Swapping residues in an antibody Fv against an Aspergillaceae protein

The target is a primosomal protein N' 3' DNA-binding domain-containing protein from Aspergillaceae, possibly a single domain of it: MTYNLSIEVFGPGDSPTHRSHWGFMINKPGNLEFGDLLQVEVIDSDRLWYGFAPRYATKIIDKAAVGMCKIADLTSQQRHDVIKVIEKVPAPRDSIGRCQDWTFDALLSLEIEELVPSGTSEFWKGMIGRPAREVAAACGTKWTAF

The starting Fv is: VH: QVQLQESGPGLVKPSETLSLTCTVSGFPVSLQHLHWVRQAPGKGLEWLGVIYHSGKTDYNTPFTSRLTISVDTSKNQFSLKLSSVTAADTAVYYCARRASLSLKHWGQGTLVTVSS VL: EIVLTQSPDFQSVTPKEKVTITCRASQSVDSYLHWYQQKPDQSPKLLIKHASELQSGIPSRFSGSGSGTDFTLTINSLEAEDAATYYCQQSESDLWTFGQGTKLEIK

Computed backbone of the complex, before any changes:
């Protein structure tokens, strides 16, 4: 059994102060209805603190979702490895880091474990703060628009 | 090609600090999770600890008060310091790189003997 | 701490025979159980990761099975170069542990 691993992008991210939200989406090829979303969400808006907030067997497409960019094929074992690695990446608690910064840290950890292709973390580091339309253009054929 | 090579003194006196260095080639130490494992003569493998790419460390419980693992990015090395050694610390020491939550690459090992 | 207990500690085996080594964990490690081979005077070498995934370059006579607490390494048709000590290791917890080892010798 194989799975797709993607970065899912929520919101247009049209200004530097209103970035898109990013999360990891794991779904079976051909199933655009449900998947596992691995992400962080704000738990204290005054301090800008985040917490790990996974949503398993959740709808992939919702009102905020713009699209997703496929970053890897996973075996069933690699899917478990991805979840185990990502859940241990510390959520931002320095009042500076946001969800995109956490996504980069998680990608680096995945790349170190050889669960995503070499260069993946560097690509997404360059996407931090960019509008979703620019992220989609940069992803090219790996992008699935919603 | 990833290569790891341990270096350090082969003999350390009791109560002193054992200090070892692992020189890494083929990848930056700042982008890896790096482990130390040891093996006393005729005995099994013992995991000592890990330094993550972030600089965070996890140490095996018996070593939490004596063990320090650190990184020198300018030399592409990481190191182990074990304080207050006794004869029980005599072992071959290995450095290793993890991938897929297992130890994929190992150094050749270096014997450290603790003796007066 | 998750204790890994291997069986047997030692086995003398004839070439071409099937060899089975077991590893039991004191609590579930899911699939995060790995097998290493260590030949005399050499560093350990990863044989199998995640209980059953054979590493590139390892002969197909090696296989692994199990999940949770009970795991098996099998060598089908033992060869002389397989004389070594075999270790299981778990990475389920943040504190990694090894089994005590199983030494195989050729008769």
């Amino acid at each position: 059994m194989t799975y797709n691993l993607s970065i899912e992008v929520f919101g247009p991210g049209d200004s530097p102060t209103h970035r898109s939200h990013w999360g990891f989406m794991i779904n079976k090829p051909g199933n655009l209805e449900f998947g596992d979303l691995l992400q962080v969400e704000v738990i204290d808006s005054d301090r800008l603190w985040y917490g790990f907030a996974p949503r398993y067997a959740t709808k992939i497409i919702d009102k905020a979702a713009v699209g997703m960019c496929k970053i890897a094929d996973l075996t069933s074992q690699q899917r478990h490895d991805v979840i185990k690695v990502i859940e241990k990446v510390p959520a931002p608690r320095d009042s500076i880091g946001r969800c995109q910064d956490w996504t980069f840290d998680a990608l680096l950890s995945l790349e170190i474990e050889e669960l995503v292709p070499s260069g993946t973390s560097e690509f997404w580091k360059g996407m931090i703060g960019r509008p979703a339309r620019e992220v989609a253009a940069a992803c090219g054929t790996k992008w699935t628009a919603f | 090609q990833v290569q790891l090579q341990e270096s350090g003194p082969g003999l350390v006196k009791p109560s002193e600090t054992l200090s070892l260095t692992c020189t890494v080639s083929g990848f930056p130490v700042s982008l890896q999770h790096l482990h130390w494992v040891r093996q006393a003569p005729g005995k099994g493998l013992e995991w000592l600890g890990v330094i993550y790419h972030s600089g965070k460390t996890d140490y095996n419980t018996p070593f939490t008060s004596r063990l320090t693992i650190s990184v020198d990015t300018s030399k592409n090395q990481f190191s182990l310091k074990l304080s207050s050694v006794t004869a029980a610390d005599t072992a071959v020491y290995y450095c290793a790189r993890r991938a897929s939550l297992s130890l994929k690459h190992w150094g050749q090992g270096t014997l450290v003997t603790v003796s007066s | 701490e998750i204790v890994l207990t291997q069986s047997p500690d030692f086995q003398s085996v004839t070439p071409k025979e099937k060899v089975t080594i077991t590893c039991r964990a004191s609590q579930s490690v899911d699939s995060y159980l790995h097998w290493y081979q260590q030949k005399p005077d050499q560093s350990p070498k990863l044989l199998i990761k995640h209980a059953s995934e054979l590493q590139s370059g390892i002969p197909s006579r090696f296989s692994g099975s199990g999940s949770g607490t009970d795991f098996t390494l099998t060598i089908n048709s033992l060869e002389a170069e397989d004389a070594a000590t075999y270790y299981c290791q778990q990475s389920e917890s943040d504190l990694w542990t090894f089994g005590q080892g199983t030494k195989l010798e050729i008769k």

The site is mostly helical, spanning target residues Gln77 to Pro90 and Asp105 to Glu114. Initially, VL faces Gln77, Asp81, Lys84 and Lys88, while VH covers hydrophobic Leu108 and Ile112 and reaches acidic Glu113 and Glu114 through CDR-H3. All structures and binding outcomes here are computed predictions, untested by experiment.

Binder residues are marked VH or VL, and unmarked residues are the target's. Numbering is sequential along each chain. Each variant is built on, and compared with, the best design so far, called the template.

Q: In CDR-H3, VH Ser100 hydrogen-bonds with Glu113, partly backbone to backbone. Is predicted binding preserved in the VH p.Ser100Asn variant?

A: Preserved and greatly improved, so this becomes the template. Asparagine makes the same kinds of hydrogen bond with Glu113. Its amide may fit the spot better, but the contacts don't explain so large a gain.

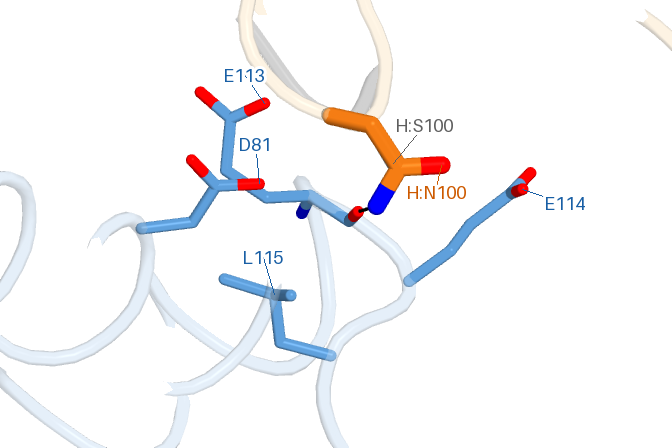
VH p.Ser100Asn, with the old side chain gray, the new one orange, and target Asp81, Glu113, Glu114 and Leu115 blue. Each close-up shows one of several predicted models, with close polar atoms joined by dashes; the text counts only contacts that most of the models share.

Q: VH His33 in CDR-H1 rests against Ile112. VH Leu101 in CDR-H3 lies against Lys84 and Glu113, its backbone bonding to the latter. Does VH p.His33Val with VH p.Leu101Arg help, hurt, or make no difference?

A: It hurts predicted binding badly, and the template stays. No reliable bound arrangement emerges, so new contacts can't be described. Valine may be too short to reach Ile112, or arginine may be repelled by Lys84, but neither swap is tested alone.

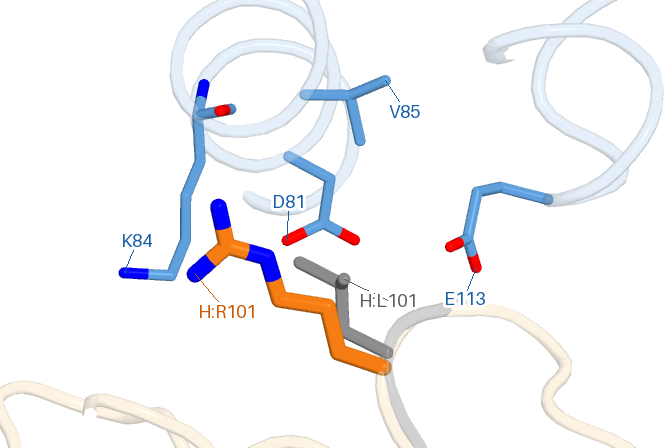
VH p.Leu101Arg, overlaid on the template's pose, with target Asp81, Lys84, Val85 and Glu113.

Q: VL His50 in CDR-L2 touches Gln77 and Asp81 and hydrogen-bonds to Asp81. Does VL p.His50Gln cost anything in binding?

A: Yes, predicted binding falls, and histidine stays. Glutamine keeps the Gln77 contact and the hydrogen bond but no longer lies against Asp81, suggesting that the flat ring fits better. Several VH contacts also rearrange.

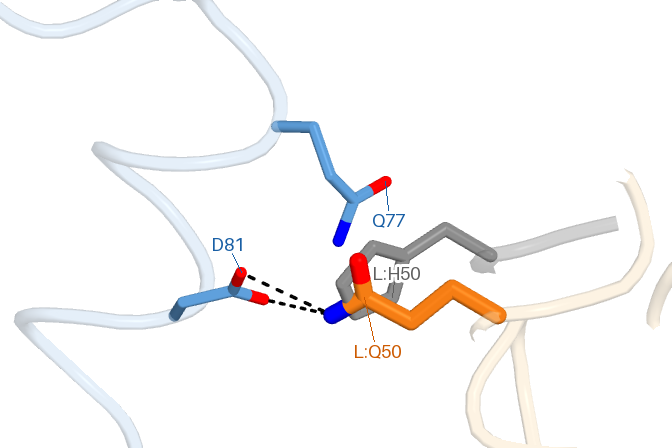
VL p.His50Gln with target Gln77 and Asp81.

Q: VH Arg98 in CDR-H3 leans on Glu113 and forms a salt bridge with it. What is the expected binding outcome of VH p.Arg98Gln?

A: Probably improved binding, and the swap joins the template. Glutamine stays against Glu113, trading the salt bridge for a hydrogen bond. VH His53 gains a hydrogen bond to Ser109, and VH Asn100 gains one to Glu114 while losing its backbone-to-backbone bond with Glu113. VH Arg97 and VH Ala99 lose their hold on Glu114. The shorter amide may fit more comfortably. These surrounding shifts alone seem insufficient, since they also accompany VL p.His50Gln.

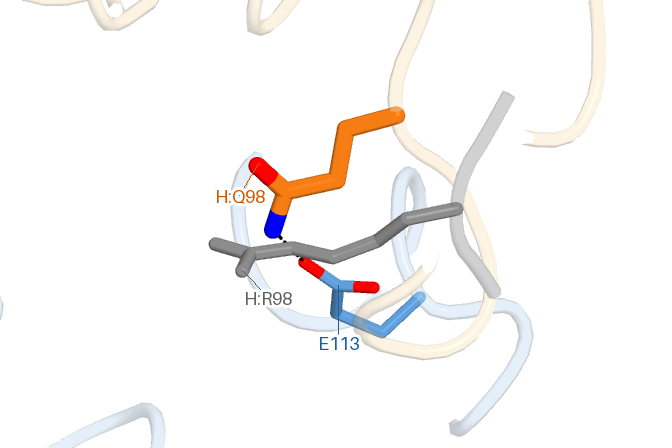
VH p.Arg98Gln with target Glu113.

Q: VH Ala99 in CDR-H3 only grazes Ile112, Glu113 and Glu114. Is binding impaired by VH p.Ala99Lys?

A: Yes, it is predicted to be impaired, so alanine stays. Lysine finds no salt bridge despite the nearby glutamates. Meanwhile, VH His53 slips off Ile112, VH Gln98 sits less snugly on Glu113, and VH Lys104 loses its salt bridge to Glu114. The long side chain probably unsettles its neighbors.

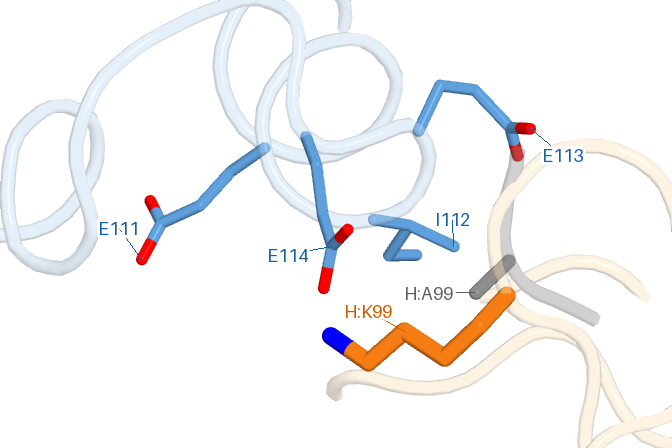
VH p.Ala99Lys with target Glu111, Ile112, Glu113 and Glu114.

Q: VH Leu31 in CDR-H1 touches Leu108, and VH Lys104 in CDR-H3 pairs with Glu114. What do VH p.Leu31Lys and VH p.Lys104Arg together do to affinity?

A: They raise predicted affinity, and both enter the template. VH Lys31 still touches Leu108 and adds a salt bridge to Glu122, while VH Arg104 keeps the bridge to Glu114. Lysine's hydrocarbon stem and charged tip may suit a hydrophobic patch bordered by an acid, though either swap could be responsible.

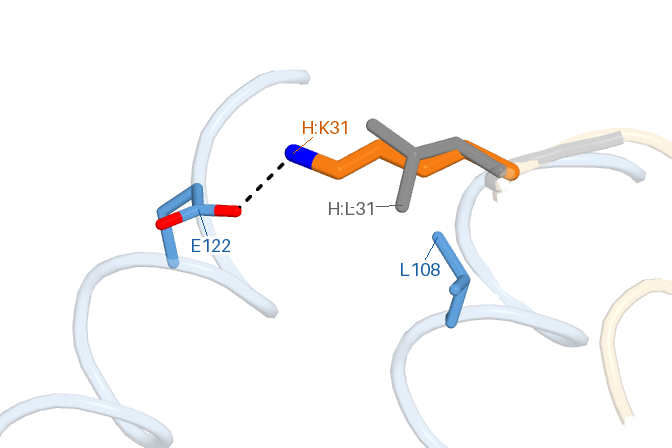
VH p.Leu31Lys with target Leu108 and Glu122.

Q: Neither VH Pro28 in CDR-H1 nor VH Ser102 in CDR-H3 makes lasting contact with the target. Is binding preserved with VH p.Pro28Leu and VH p.Ser102Thr?

A: Yes, predicted binding is essentially preserved, and the template is unchanged. The new residues don't engage the target either, which probably explains the lack of effect.

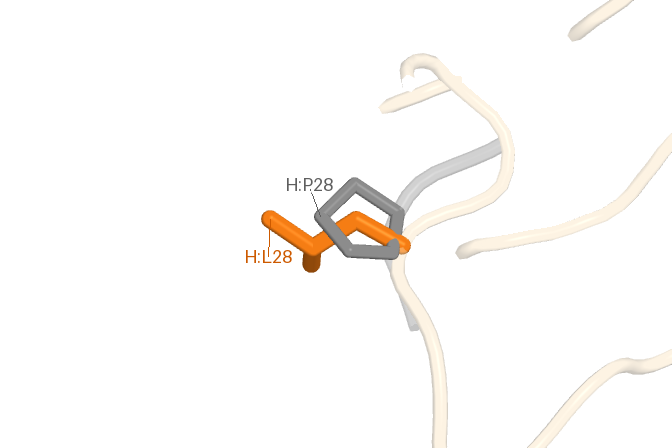
VH p.Pro28Leu, with no target residue near enough to draw.

Q: VH Pro28 lies off the interface, VH Lys56 in CDR-H2 brushes Pro90, and VL Asp30 in CDR-L1 brushes His80. How do VH p.Pro28Leu, VH p.Lys56Ile and VL p.Asp30Gly rate together: helpful, harmful, or neutral?

A: Neutral in the prediction, and none is kept. VH Ile56 still only skims Pro90, and VH Leu28 and VL Gly30 make no consistent contact, so little seems to be gained or given up.

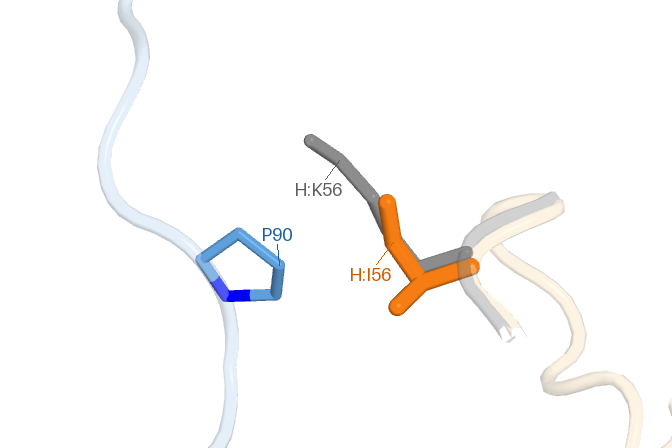
VH p.Lys56Ile with target Pro90.

Q: VH Pro28 has no regular partner on the target. Does VH p.Pro28Leu alone cost anything?

A: No cost; predicted binding holds, and the template keeps proline. Leucine also stays clear of the target, and the loop appears to tolerate either residue.

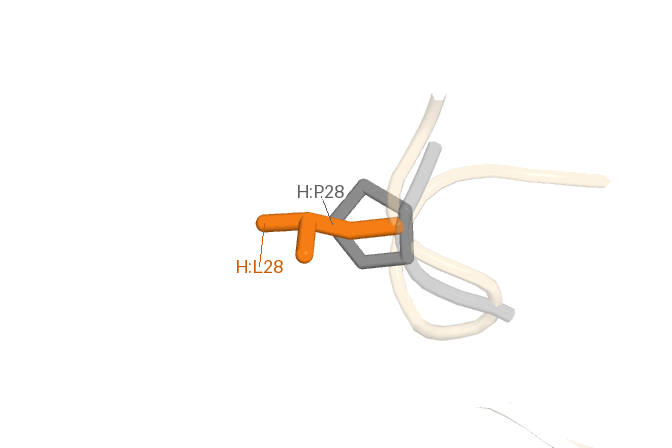
VH p.Pro28Leu, with no target residue within drawing range.

Q: In CDR-H2, VH Ser54 and VH Lys56 just reach Pro90, while VL Asp30 grazes His80. What is the expected outcome of VH p.Ser54Thr, VH p.Lys56Ser and VL p.Asp30Gly?

A: Probably improved binding, and all three join the template. VH Thr54 settles against Asp105, VH Ser56 skims Pro90, and VL Gly30 has no steady partner. Lys88 gains a salt bridge with VH Asp58 and close contact with VH Tyr52 and VL Asp94. Threonine's extra methyl may fill a gap, and a small serine may leave room around Lys88 that lysine and isoleucine do not. No single swap can be credited.

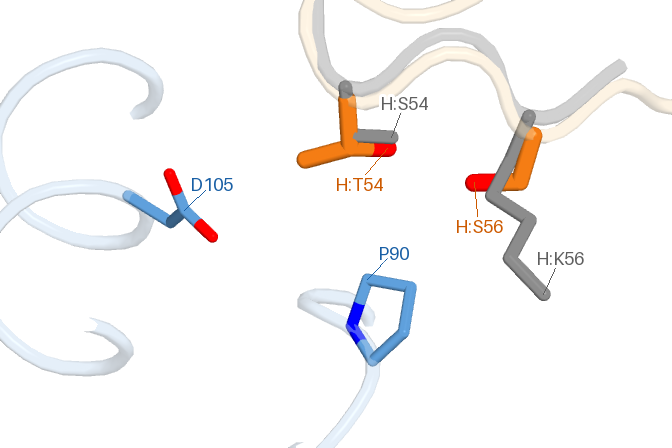
VH p.Ser54Thr and VH p.Lys56Ser with target Pro90 and Asp105.

Q: VH Asn100 now hydrogen-bonds with both Glu113 and Glu114. Is binding impaired by VH p.Asn100Glu?

A: Yes, modelled binding is impaired, and asparagine stays. Glutamate keeps the bond from its own backbone to Glu113, but its side chain cannot donate one to the target's backbone and puts negative charge against Glu114. That probably outweighs the return of the intermittent salt bridge between VH Lys31 and Glu122.

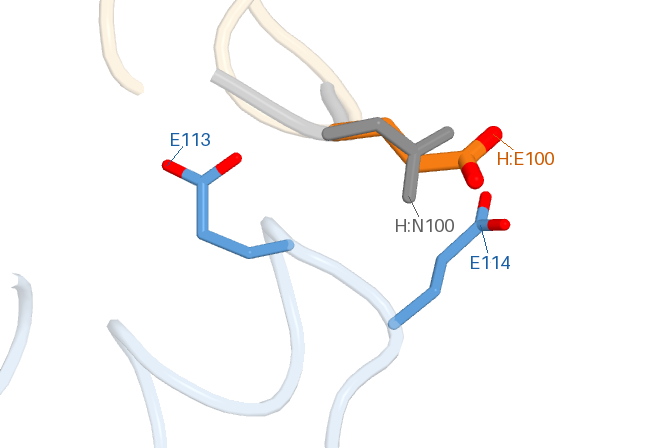
VH p.Asn100Glu with target Glu113 and Glu114.

Q: VH His53 in CDR-H2 nestles among Asp105, Leu108, Ser109 and Ile112, hydrogen-bonding to Ser109 and the Asp105 backbone. VH Ser56 grazes Pro90. What do VH p.His53Thr and VH p.Ser56Lys do to affinity?

A: They lower predicted affinity, so the template stands. VH Thr53 reaches only Leu108. VH Lys56 rests on Pro90 and VH His33 picks up a bond to Ser109, but the recently gained Lys88 contacts disappear. Both losing the ring and returning a long, positive side chain near Lys88 could contribute.

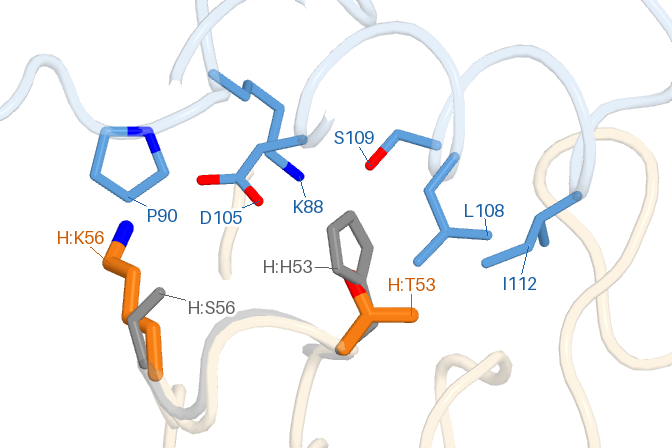
VH p.His53Thr and VH p.Ser56Lys with target Lys88, Pro90, Asp105, Leu108, Ser109 and Ile112.

Q: VH Lys31 lies against Leu108, and VH Gln98 touches and hydrogen-bonds to Glu113. Is binding preserved with VH p.Lys31Leu and VH p.Gln98Ser?

A: No, predicted binding is sharply reduced, and neither swap is kept. Leucine still meets Leu108, but serine hardly reaches Ile112 or Glu113. VH Asn100 loses its bond to Glu114, although VH His33 gains contacts with Ser109 and Glu113. Serine is plausibly too short, but undoing the earlier lysine swap may share the blame.

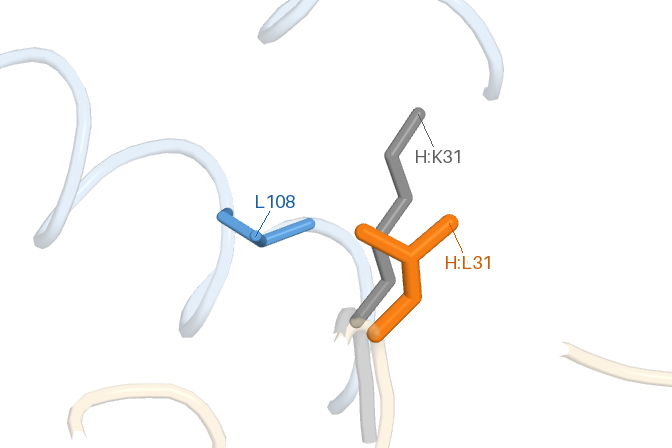
VH p.Lys31Leu with target Leu108.

Q: VH Ala99 lightly brushes Ile112 and Glu113. Does VH p.Ala99Tyr help, hurt, or leave binding alone?

A: It hurts predicted binding, and alanine remains. Tyrosine lies against Glu114, which loses its hydrogen bond with VH Asn100. Added contacts from VH Lys31 to Glu122 and VH Leu101 to Lys84 don't compensate. As with lysine, bulk here seems to disturb neighboring interactions.

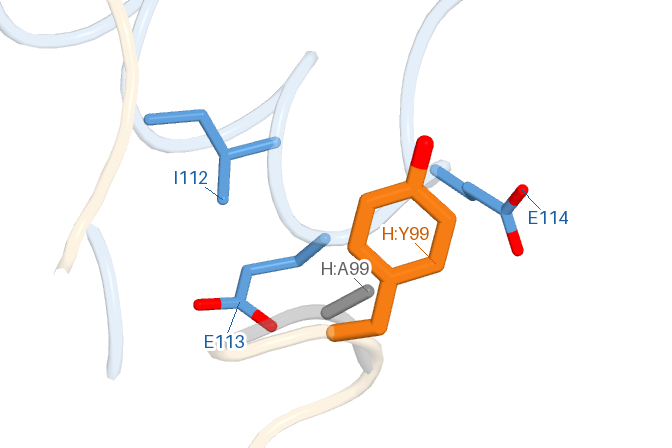
VH p.Ala99Tyr with target Ile112, Glu113 and Glu114.

The best design carries VH p.Leu31Lys, p.Ser54Thr, p.Lys56Ser, p.Arg98Gln, p.Ser100Asn and p.Lys104Arg, plus VL p.Asp30Gly. Its interface is confidently modelled, and it is predicted to bind far better than the start: VH: QVQLQESGPGLVKPSETLSLTCTVSGFPVSKQHLHWVRQAPGKGLEWLGVIYHTGSTDYNTPFTSRLTISVDTSKNQFSLKLSSVTAADTAVYYCARQANLSLRHWGQGTLVTVSS VL: EIVLTQSPDFQSVTPKEKVTITCRASQSVGSYLHWYQQKPDQSPKLLIKHASELQSGIPSRFSGSGSGTDFTLTINSLEAEDAATYYCQQSESDLWTFGQGTKLEIK

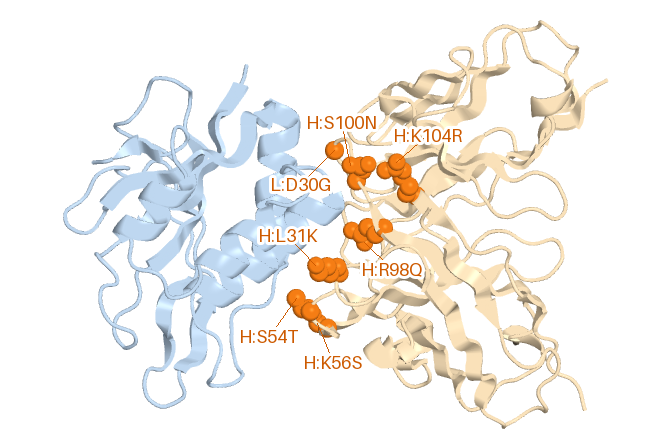
The final complex, with the target pale blue, the binder pale orange, and side chains that differ from the start as orange spheres.

At Glu113 and Glu114, the predictions favor neutral amides that donate hydrogen bonds: VH Gln98 and VH Asn100, each supported by a single swap. VH Leu101 sits beside them, while VH Lys31, VH His33 and VH His53 cover the helix bearing Leu108 and Ile112. On the other helix, VL Tyr32 meets Asp81, and acidic VL Glu92, VL Asp94 and VH Asp58 pair with Lys84 or Lys88. Histidine is preferred to glutamine at VL 50. VH Lys31, VH Thr54, VH Ser56, VH Arg104 and VL Gly30 are supported only in combinations.

The predictions argue against bulk at VH 99 and negative charge at VH 100. Less certainly, because those swaps come in pairs, they disfavor shrinking VH His33, VH His53 or VH Gln98, or placing arginine at VH 101. Near this target's acidic patch, fit and hydrogen bonding appear to matter more than added positive charge.